# Edits to a minibinder against a Chloroflexota HAD family hydrolase

The starting design was a 63-residue minibinder that set one strand and two helices against its target, a HAD family hydrolase from Chloroflexota. All structures and binding outcomes described here were computed predictions, and none was measured experimentally.

Target sequence: MENVENIIISYDIDGTVIAGDPPGIITMNMIKRSKELGYIIGSASDRTITDQTQIWERNNIEMDFIVLKHTLPELVNKLKPRQGFHIGDTNMDEYYAKQAGLTFIDIINGDFEAFWESILSKSF

Starting binder sequence: RKIIVIADKYEPIYHDYWLVERELRREERKYKKNGGDPKYLKKIDELQNELFFLFKKVKKISQ

Folding the sequences together gives this model.
């Protein structure tokens, strides 16, 4: 399936993205690429909205959404995506991803490389 | 483009959870860097218990 415009990619920040504390393996270029491919992208973090926004502005990332992690169900209800993913590294990421009906991608213990290959190839 | 921003009045409570989690991760890094020196385990355990308490509190809000 090559049309990804109704598919959400939600990024946690700390432990997931290179700008986080601790830094994760997802680079700013990877995030930009997912946007270029047509996915609906954004961040879902326990960091304040102001802090998340500043990270993306400093890195010239055009997010489609910036939300608090616990509001992922509200985001999904608003966008009603065909499919969606939340990438993170903690039990909070898993809990709220599942509550929202998103597939949780565990960047520490999961097969992130296989997931990312699927993103790049639009295999959804 | 219309960016979607979603927050609520519970942002400060979830931010408290985030602060404890960061302190725990810092203490875990100290533990690993010092070869698993057991002097760090007491604070790690205390922070894990605090995090568990805060997690239960925030889950109740989300229900």
């Amino acid at each position: 399936m090559e049309n990804v415009e109704n598919i959400i990619i939600s990024y946690d920040i700390d432990g997931t993205v290179i700008a986080g504390d601790p830094p994760g393996i997802i680079t700013m270029n990877m995030i930009k690429r997912s946007k270029e491919l047509g996915y609906i992208i954004g961040s879902a973090s326990d960091r304040t909205i102001t802090d998340q926004t500043q990270i993306w502005e400093r890195n010239n990332i055009e997010m489609d959404f910036i939300v608090l992690k616990h509001t992922l169900p509200e985001l999904v209800n608003k966008l009603k995506p065909r499919q969606g993913f939340h990438i993170g590294d903690t039990n909070m990421d898993e809990y709220y991803a599942k509550q929202a009906g998103l597939t949780f991608i565990d960047i520490i213990n999961g097969d992130f490389e296989a997931f990312w290959e699927s993103i790049l190839s639009k295999s959804f | 483009r219309k960016i979607i921003v979603i927050a609520d009045k519970y942002e400060p409570i979830y931010h408290d959870y985030w602060l404890v989690e960061r302190e725990l991760r810092r203490e875990e890094r100290k533990y690993k860097k010092n070869g698993g020196d057991p002097k760090y385990l007491k604070k790690i355990d205390e922070l894990q218990n605090e995090l568990f308490f805060l997690f239960k509190k925030v889950k109740k809000i989300s229900q």

The binder strand paired with the target backbone, Ile4 hydrogen bonding to target Asp64 and Ile66, and Ile6 to target Ile66 and Leu68. On the binder's first helix, Tyr14 lay against target His70, Met92 and Tyr96, His15 against target Thr48, and Trp18 against target Asp46 and Arg47. Binder Arg22 and Arg25 formed salt bridges with target Asp21 and Asp89, respectively. The second helix covered target Met92, Tyr95 and Tyr96.

Each mutant was made by editing the best binder so far, called the reference, and was compared with it.

## p.Glu21Leu

The p.Glu21Leu mutant ranked higher than the starting design and became the reference. Glu21, on the first helix, had held a negative charge near target Asp46. Leucine made no lasting target contact, so the benefit probably came from relieving repulsion. Binder Arg22 also gained packing against target Asp21, and binder Arg26 a salt bridge to it.

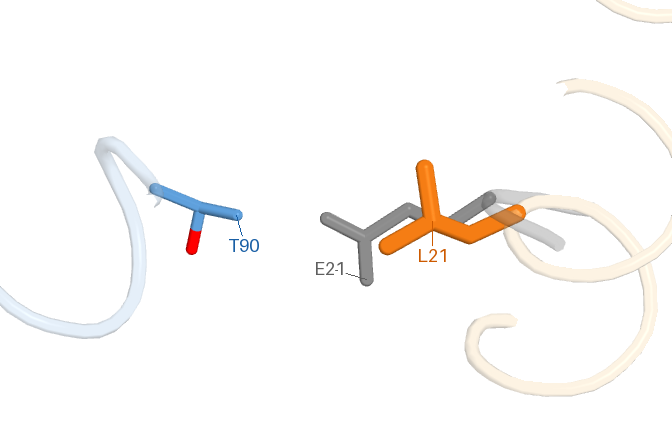
The p.Glu21Leu site with target Thr90; close-ups show old side chains in gray, new ones in orange and target residues in blue. The close-ups each come from a single predicted structure, whose polar contacts are dashed; some don't hold up in repeat predictions, and the text doesn't count them.

## p.Ile6Tyr and p.Asp8Glu

Together, p.Ile6Tyr and p.Asp8Glu were predicted to be strongly deleterious and were discarded. Ile6 had packed against target Val67, Thr71, Glu74 and Leu75, while loop residue Asp8 had hydrogen bonded to target His70. The mutant could not be placed reliably. Tyrosine may have crowded the strand pairing, but neither edit was tested alone.

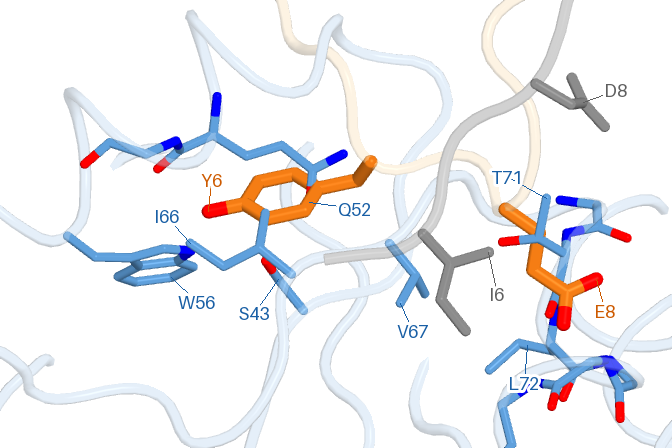
The p.Ile6Tyr and p.Asp8Glu mutant overlaid on the reference pose, with target residues including Val67, His70, Thr71 and Leu75.

## p.Ser62Ile

With p.Ser62Ile, the design was predicted to bind worse, so serine stayed. Isoleucine at this end of the second helix still touched target Tyr95 and Tyr96, but lost the hydrogen bond to Tyr96 and a backbone hydrogen bond to target Gln99. Binder Tyr14 also stopped packing against Tyr96. A small hydroxyl side chain appeared to suit the site better.

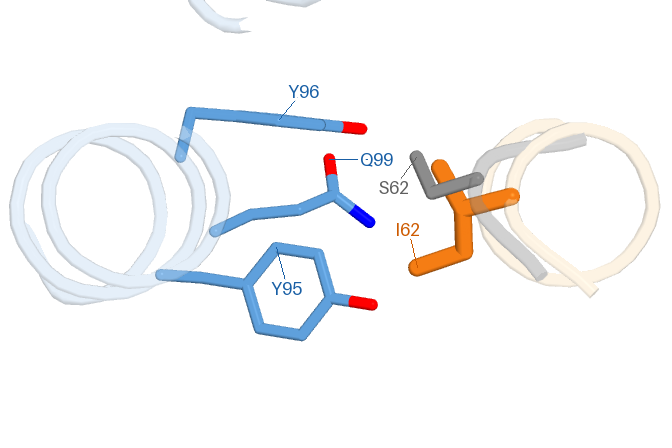
The p.Ser62Ile site with target Tyr95, Tyr96 and Gln99.

## p.Ala7Leu and p.Lys59Phe

The mutant carrying p.Ala7Leu and p.Lys59Phe ranked far lower and was dropped. Ala7, just after the strand, had fitted against target Ile49 and Leu68, and Lys59, on the second helix, against target Tyr95. No dependable binding arrangement emerged. Leucine may have been too large for the loop, although this pair alone could not establish that.

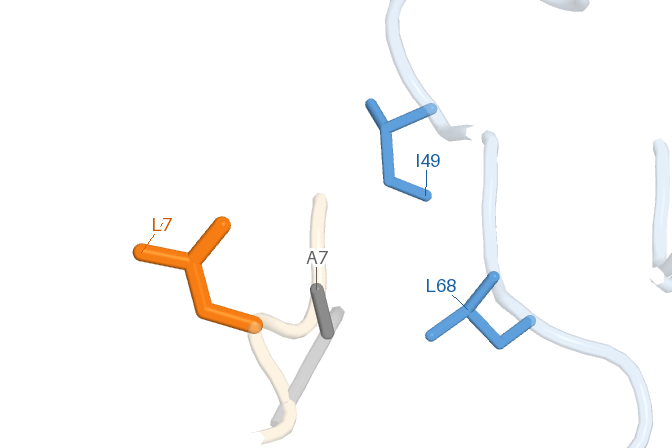
The p.Ala7Leu site with target Ile49 and Leu68.

## p.Trp18Tyr and p.Ser62Asn

Combining p.Trp18Tyr with p.Ser62Asn was predicted to be deleterious, and neither was kept. Tyrosine preserved packing against target Asp46 and Arg47 but lost the indole's hydrogen bond and packing with target Asp14. Asparagine still bonded to target Tyr96 but gave up target Tyr95 and Gln99. Either set of losses could have mattered.

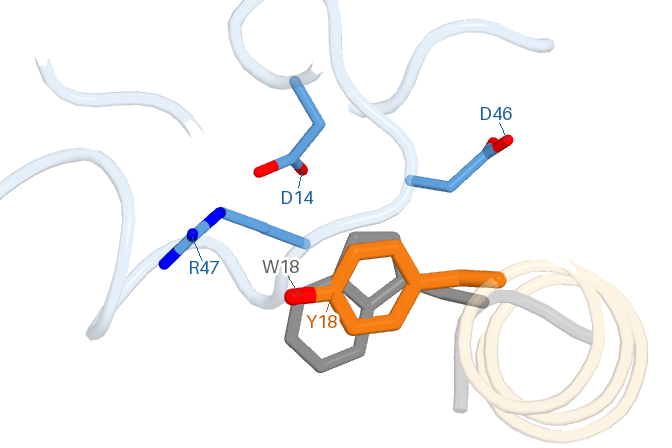
The p.Trp18Tyr site with target Asp14, Asp46 and Arg47.

## p.Arg25Gln

The p.Arg25Gln edit lowered the ranking and was rejected. From the first helix, arginine had rested on target Pro22 and formed a salt bridge with target Asp89. The shorter, neutral glutamine only grazed target Asp21 and Pro22, suggesting that this acidic region favored both reach and positive charge.

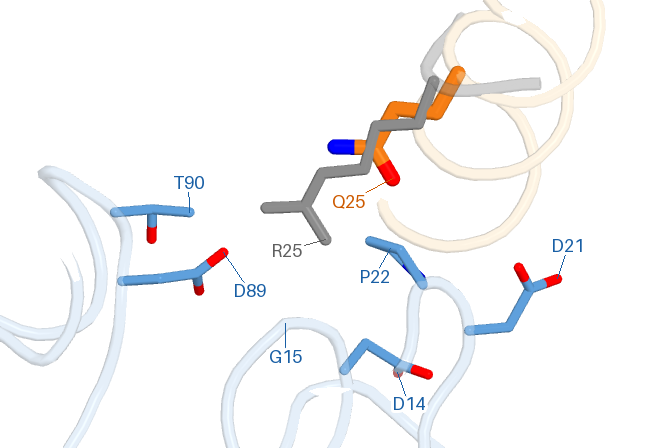
The p.Arg25Gln site with target residues including Asp21, Pro22 and Asp89.

## p.His15Thr

Predicted binding was far worse with p.His15Thr, and histidine was retained. Its packing against target Thr48 gave way to marginal contact with target Asp46 and Thr48. Binder Ser62 also lost its contacts with target Tyr95 and Gln99. A short, β-branched residue may have suited both the helix and the target surface poorly.

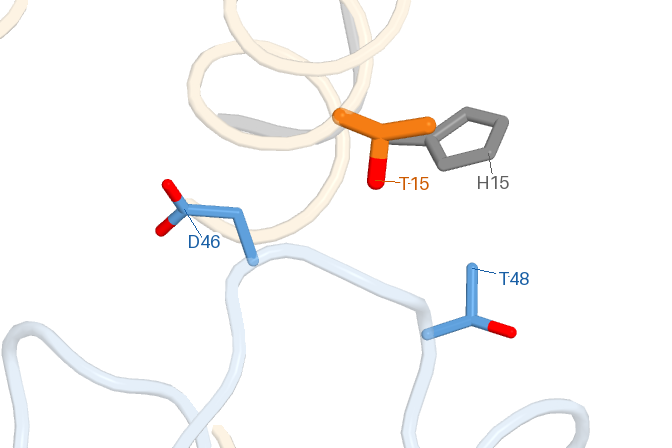
The p.His15Thr site with target Asp46 and Thr48.

## p.Ile4Trp and p.Glu11Ala

The pair p.Ile4Trp and p.Glu11Ala ranked far below the reference and was set aside. Besides pairing with the target backbone, Ile4 had packed against target Phe65, Lys78 and Leu79. Glu11, on the first helix, had touched target Thr48 and Leu68 and hydrogen bonded to the backbone of target Ile49. The mutant's placement was uncertain, and added bulk could not be separated from the missing carboxylate as a cause.

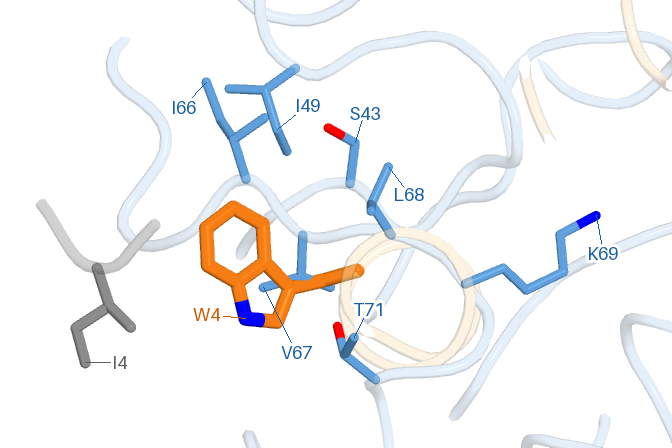
The p.Ile4Trp site, overlaid on the reference pose, with target residues including Ile66, Val67 and Leu68.

## p.Phe55Gln and p.Lys59Phe

The mutant with p.Phe55Gln and p.Lys59Phe was predicted to bind better and became the reference. On the second helix, position 55 exchanged packing against target Met92 for a hydrogen bond to target Asn91. Phe59 covered both target Met92 and Tyr95, where lysine had reached only Tyr95. The edits may have been complementary, adding a polar bond while keeping the methionine covered. Phe59 was thus tolerated here, casting more suspicion on p.Ala7Leu in the earlier pair.

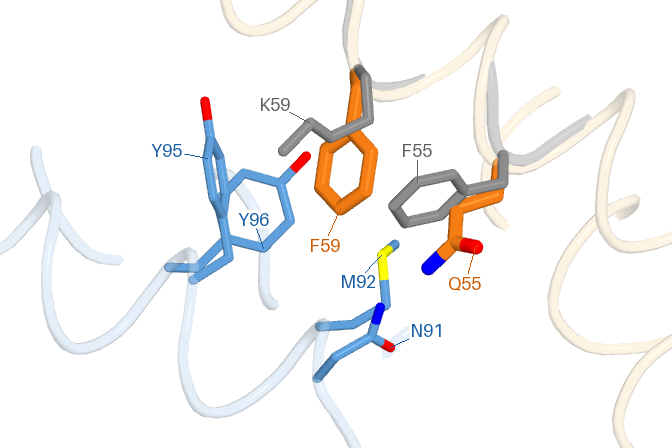
The p.Phe55Gln and p.Lys59Phe sites with target Asn91, Met92, Tyr95 and Tyr96.

## p.Gln48Lys

The p.Gln48Lys edit was predicted to be neutral and was not adopted. Neither side chain at this second-helix position engaged the target consistently. Binder Trp18 lost its packing against target Asp14 without evident cost.

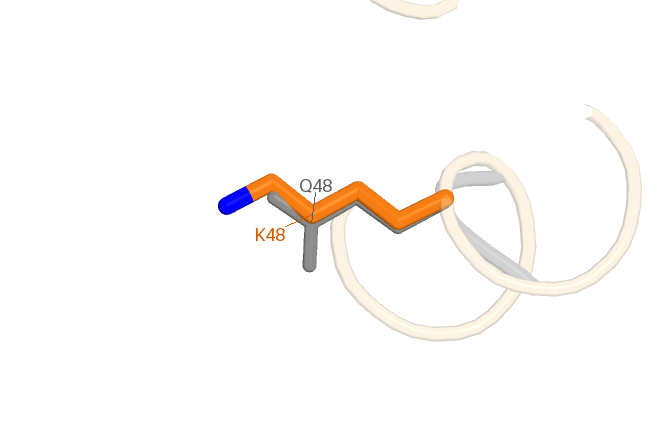
The p.Gln48Lys site, with no target residue near enough to draw.

## p.Tyr14Ser and p.His15Asn

Introducing p.Tyr14Ser with p.His15Asn lowered the ranking sharply, and the reference stood. Tyr14 had packed against target His70, Met92 and Tyr96 and hydrogen bonded to the last, while His15 had met target Thr48. The mutant had no trustworthy pose. Serine was probably too small to span the surface that tyrosine had covered, though both edits could have contributed.

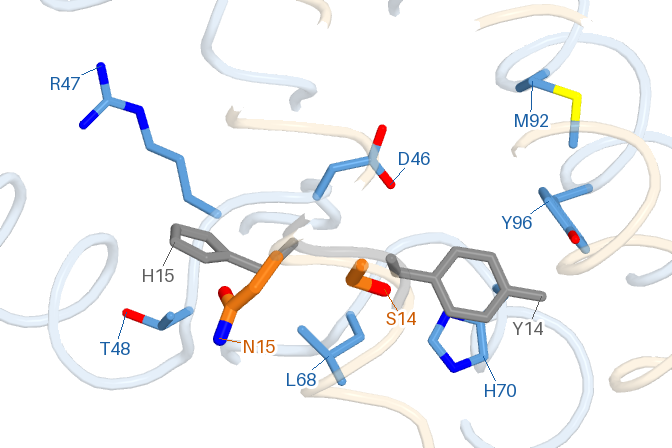
The p.Tyr14Ser and p.His15Asn sites with target residues including Thr48, His70, Met92 and Tyr96.

## p.His15Asn

Alone, p.His15Asn ranked lower and was not kept. Asparagine still packed against target Thr48, but neighboring binder Tyr14 lost its packing against target Tyr96, hinting at an indirect effect. The milder decline implied that p.Tyr14Ser had added substantially to the preceding loss.

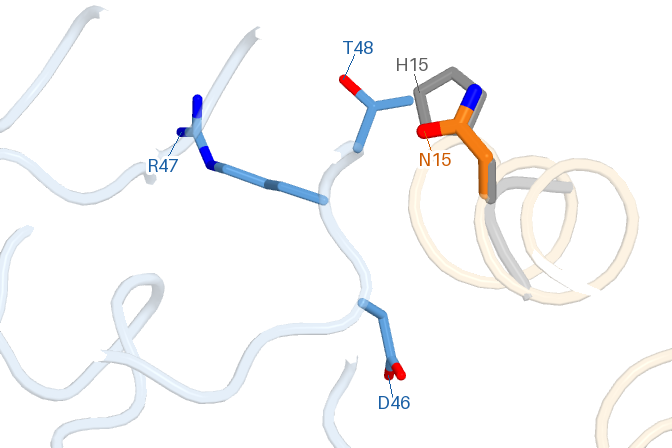
The p.His15Asn site with target Asp46, Arg47 and Thr48.

## p.Lys2Pro

The p.Lys2Pro mutant ranked about level with the reference, which was retained. In the loop before the strand, lysine and proline alike only brushed target Asp64. Binder Ser62 lost its backbone hydrogen bond to target Gln99, suggesting that this bond was dispensable.

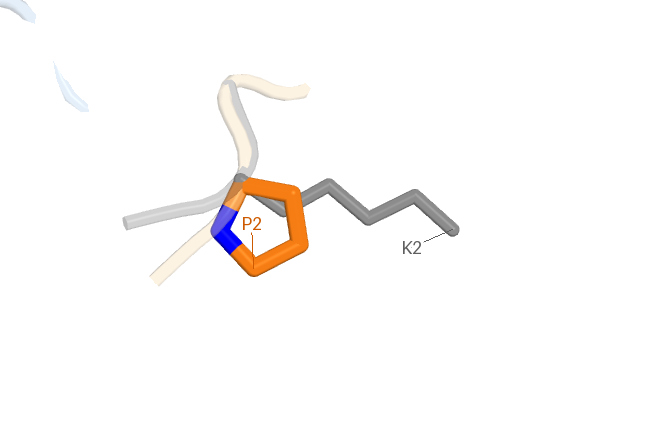
The p.Lys2Pro site, with no target residue near enough to draw.

## p.Ile4Leu and p.Arg22Asn

With p.Ile4Leu and p.Arg22Asn, predicted binding worsened, and both were discarded. Leucine preserved the strand's hydrogen bonds and its packing against target Phe65, Lys78 and Leu79, although binder Ile3 lost contact with target Met63. Arg22 had lain against target Asp21, whereas asparagine merely skimmed target Asp21 and Pro22. Removing positive charge beside an acidic loop was a plausible cause, but was not isolated.

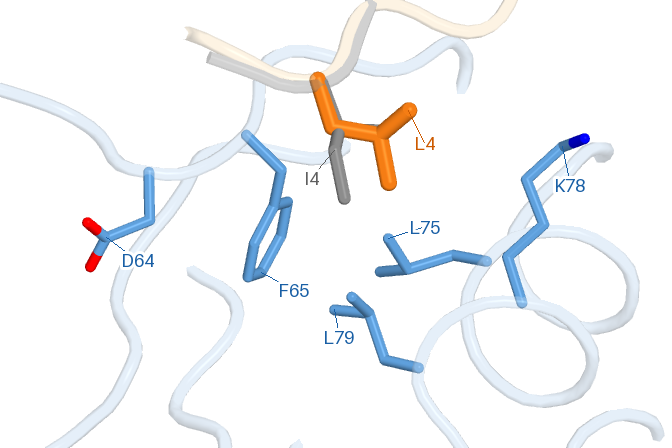
The p.Ile4Leu site with target Asp64, Phe65, Leu75, Lys78 and Leu79.

## p.Tyr10Asp

The p.Tyr10Asp edit was predicted to be highly deleterious and was rejected. Tyr10, early in the first helix, had only a glancing contact with target His70, and aspartate had no stable contact, so local packing explained little. Elsewhere, binder Ala7 lost target Leu68, binder Tyr14 lost target Met92, and binder Gln55 traded its bond to target Asn91 for packing against Met92. Tyrosine may therefore have helped position the binder's interface residues.

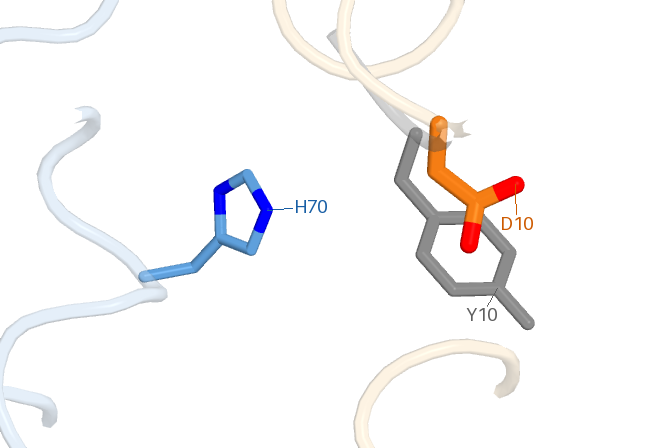
The p.Tyr10Asp site with target His70.

## p.Ala7Ser

The ranking was essentially unchanged by p.Ala7Ser, and alanine stayed. Serine kept the loop's contact with target Leu68 but not with target Ile49. This tolerance was consistent with small size mattering more here than strict hydrophobicity.

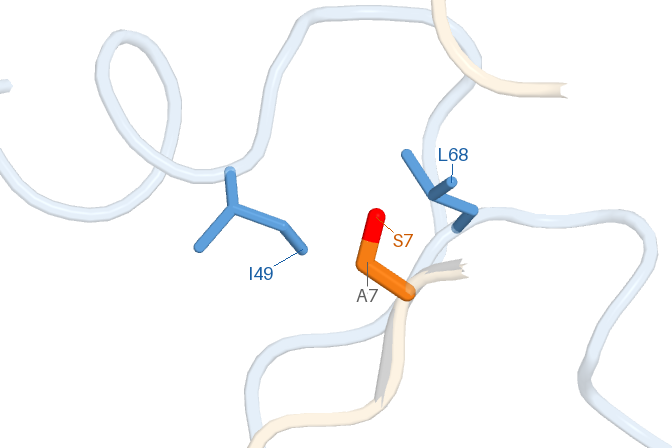
The p.Ala7Ser site with target Ile49 and Leu68.

## p.Tyr14Ala and p.Gln55Tyr

The mutant combining p.Tyr14Ala and p.Gln55Tyr was predicted to bind far worse and was dropped. Alanine lost the ring's packing and its hydrogen bond to target Tyr96, scarcely reaching target Asp46 and His70. Tyr55 lay against target Met92 instead of bonding to target Asn91. Binder Val58 and Ile61 gained contacts with target Tyr96 and His70, respectively, while binder Ser62 lost its bond to Tyr96. The second helix may have shifted toward the vacated space, though the two edits' effects were not separated.

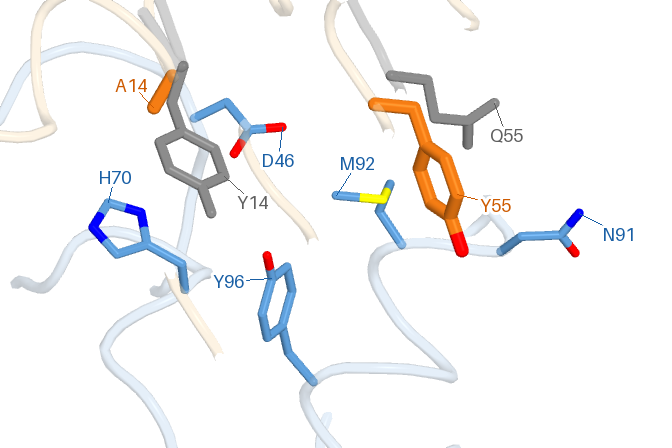
The p.Tyr14Ala and p.Gln55Tyr sites with target Asp46, His70, Asn91, Met92 and Tyr96.

## p.Glu50Lys

The charge reversal p.Glu50Lys was predicted to be neutral and was not carried forward. Neither residue at this second-helix position made a persistent target contact, which probably explained the tolerance.

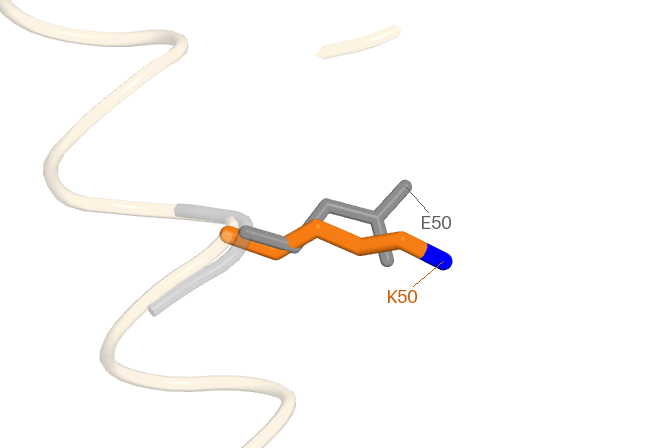
The p.Glu50Lys site, with no target residue near enough to draw.

## p.His15Asn and p.Phe59Ala

Paired, p.His15Asn and p.Phe59Ala ranked lower, leaving the reference in place. Asparagine again touched target Thr48, but alanine lost the phenyl ring's contacts with target Met92 and Tyr95. The hydrogen bonds from binder Gln55 to target Asn91 and from binder Ser62 to target Gln99 also disappeared. Because p.His15Asn alone had ranked lower too, the cost of removing Phe59 remained unclear.

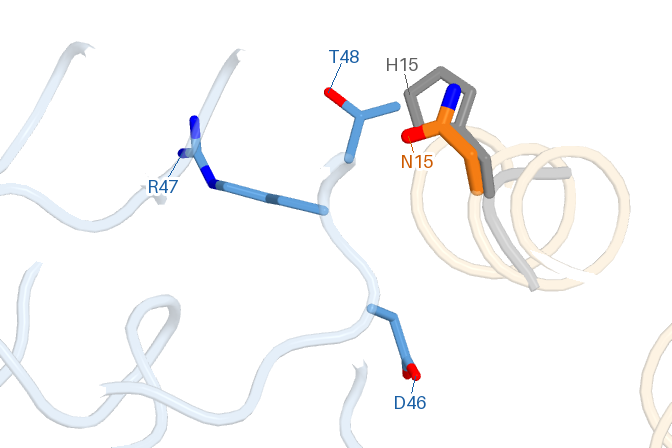
The p.His15Asn site in the double mutant, with target Asp46, Arg47 and Thr48.

## The final design and the target's preferences

The best design carried p.Glu21Leu, p.Phe55Gln and p.Lys59Phe. It ranked far higher than the starting design, and its interface was predicted with confidence.

Final binder sequence: RKIIVIADKYEPIYHDYWLVLRELRREERKYKKNGGDPKYLKKIDELQNELFFLQKKVFKISQ

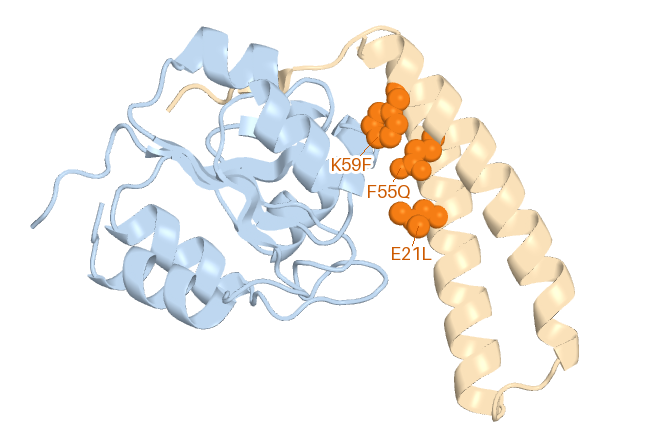
The final complex, with the target in pale blue, the binder in pale orange and side chains differing from the start as orange spheres.

The predictions favored a binder strand paired with the target backbone from Asp64 to Leu68, with isoleucines at binder positions 4 and 6 and a small residue at 7. On the first helix, they favored Tyr14 spanning target His70, Met92 and Tyr96, His15 against target Thr48, and Trp18 bonding to target Asp14. Tyr10 was preferred to aspartate despite its slight contact. Near the target's acidic loops, the preference was for an uncharged residue at binder position 21 and arginine at 25, and possibly at 22. On the second helix, polar Gln55 with aromatic Phe59 suited target Asn91, Met92 and Tyr95, while Ser62 supplied a hydrogen bond to target Tyr96.

The predictions disfavored negative charge beside target Asp46, loss of the Arg25 salt bridge, threonine or asparagine at binder position 15, and isoleucine at 62. On the evidence of paired edits, they also argued against shrinking Tyr14 or adding bulk along the strand and its adjoining loop. Edits at binder positions 2, 48 and 50, which had little or no target contact, left predicted binding about the same.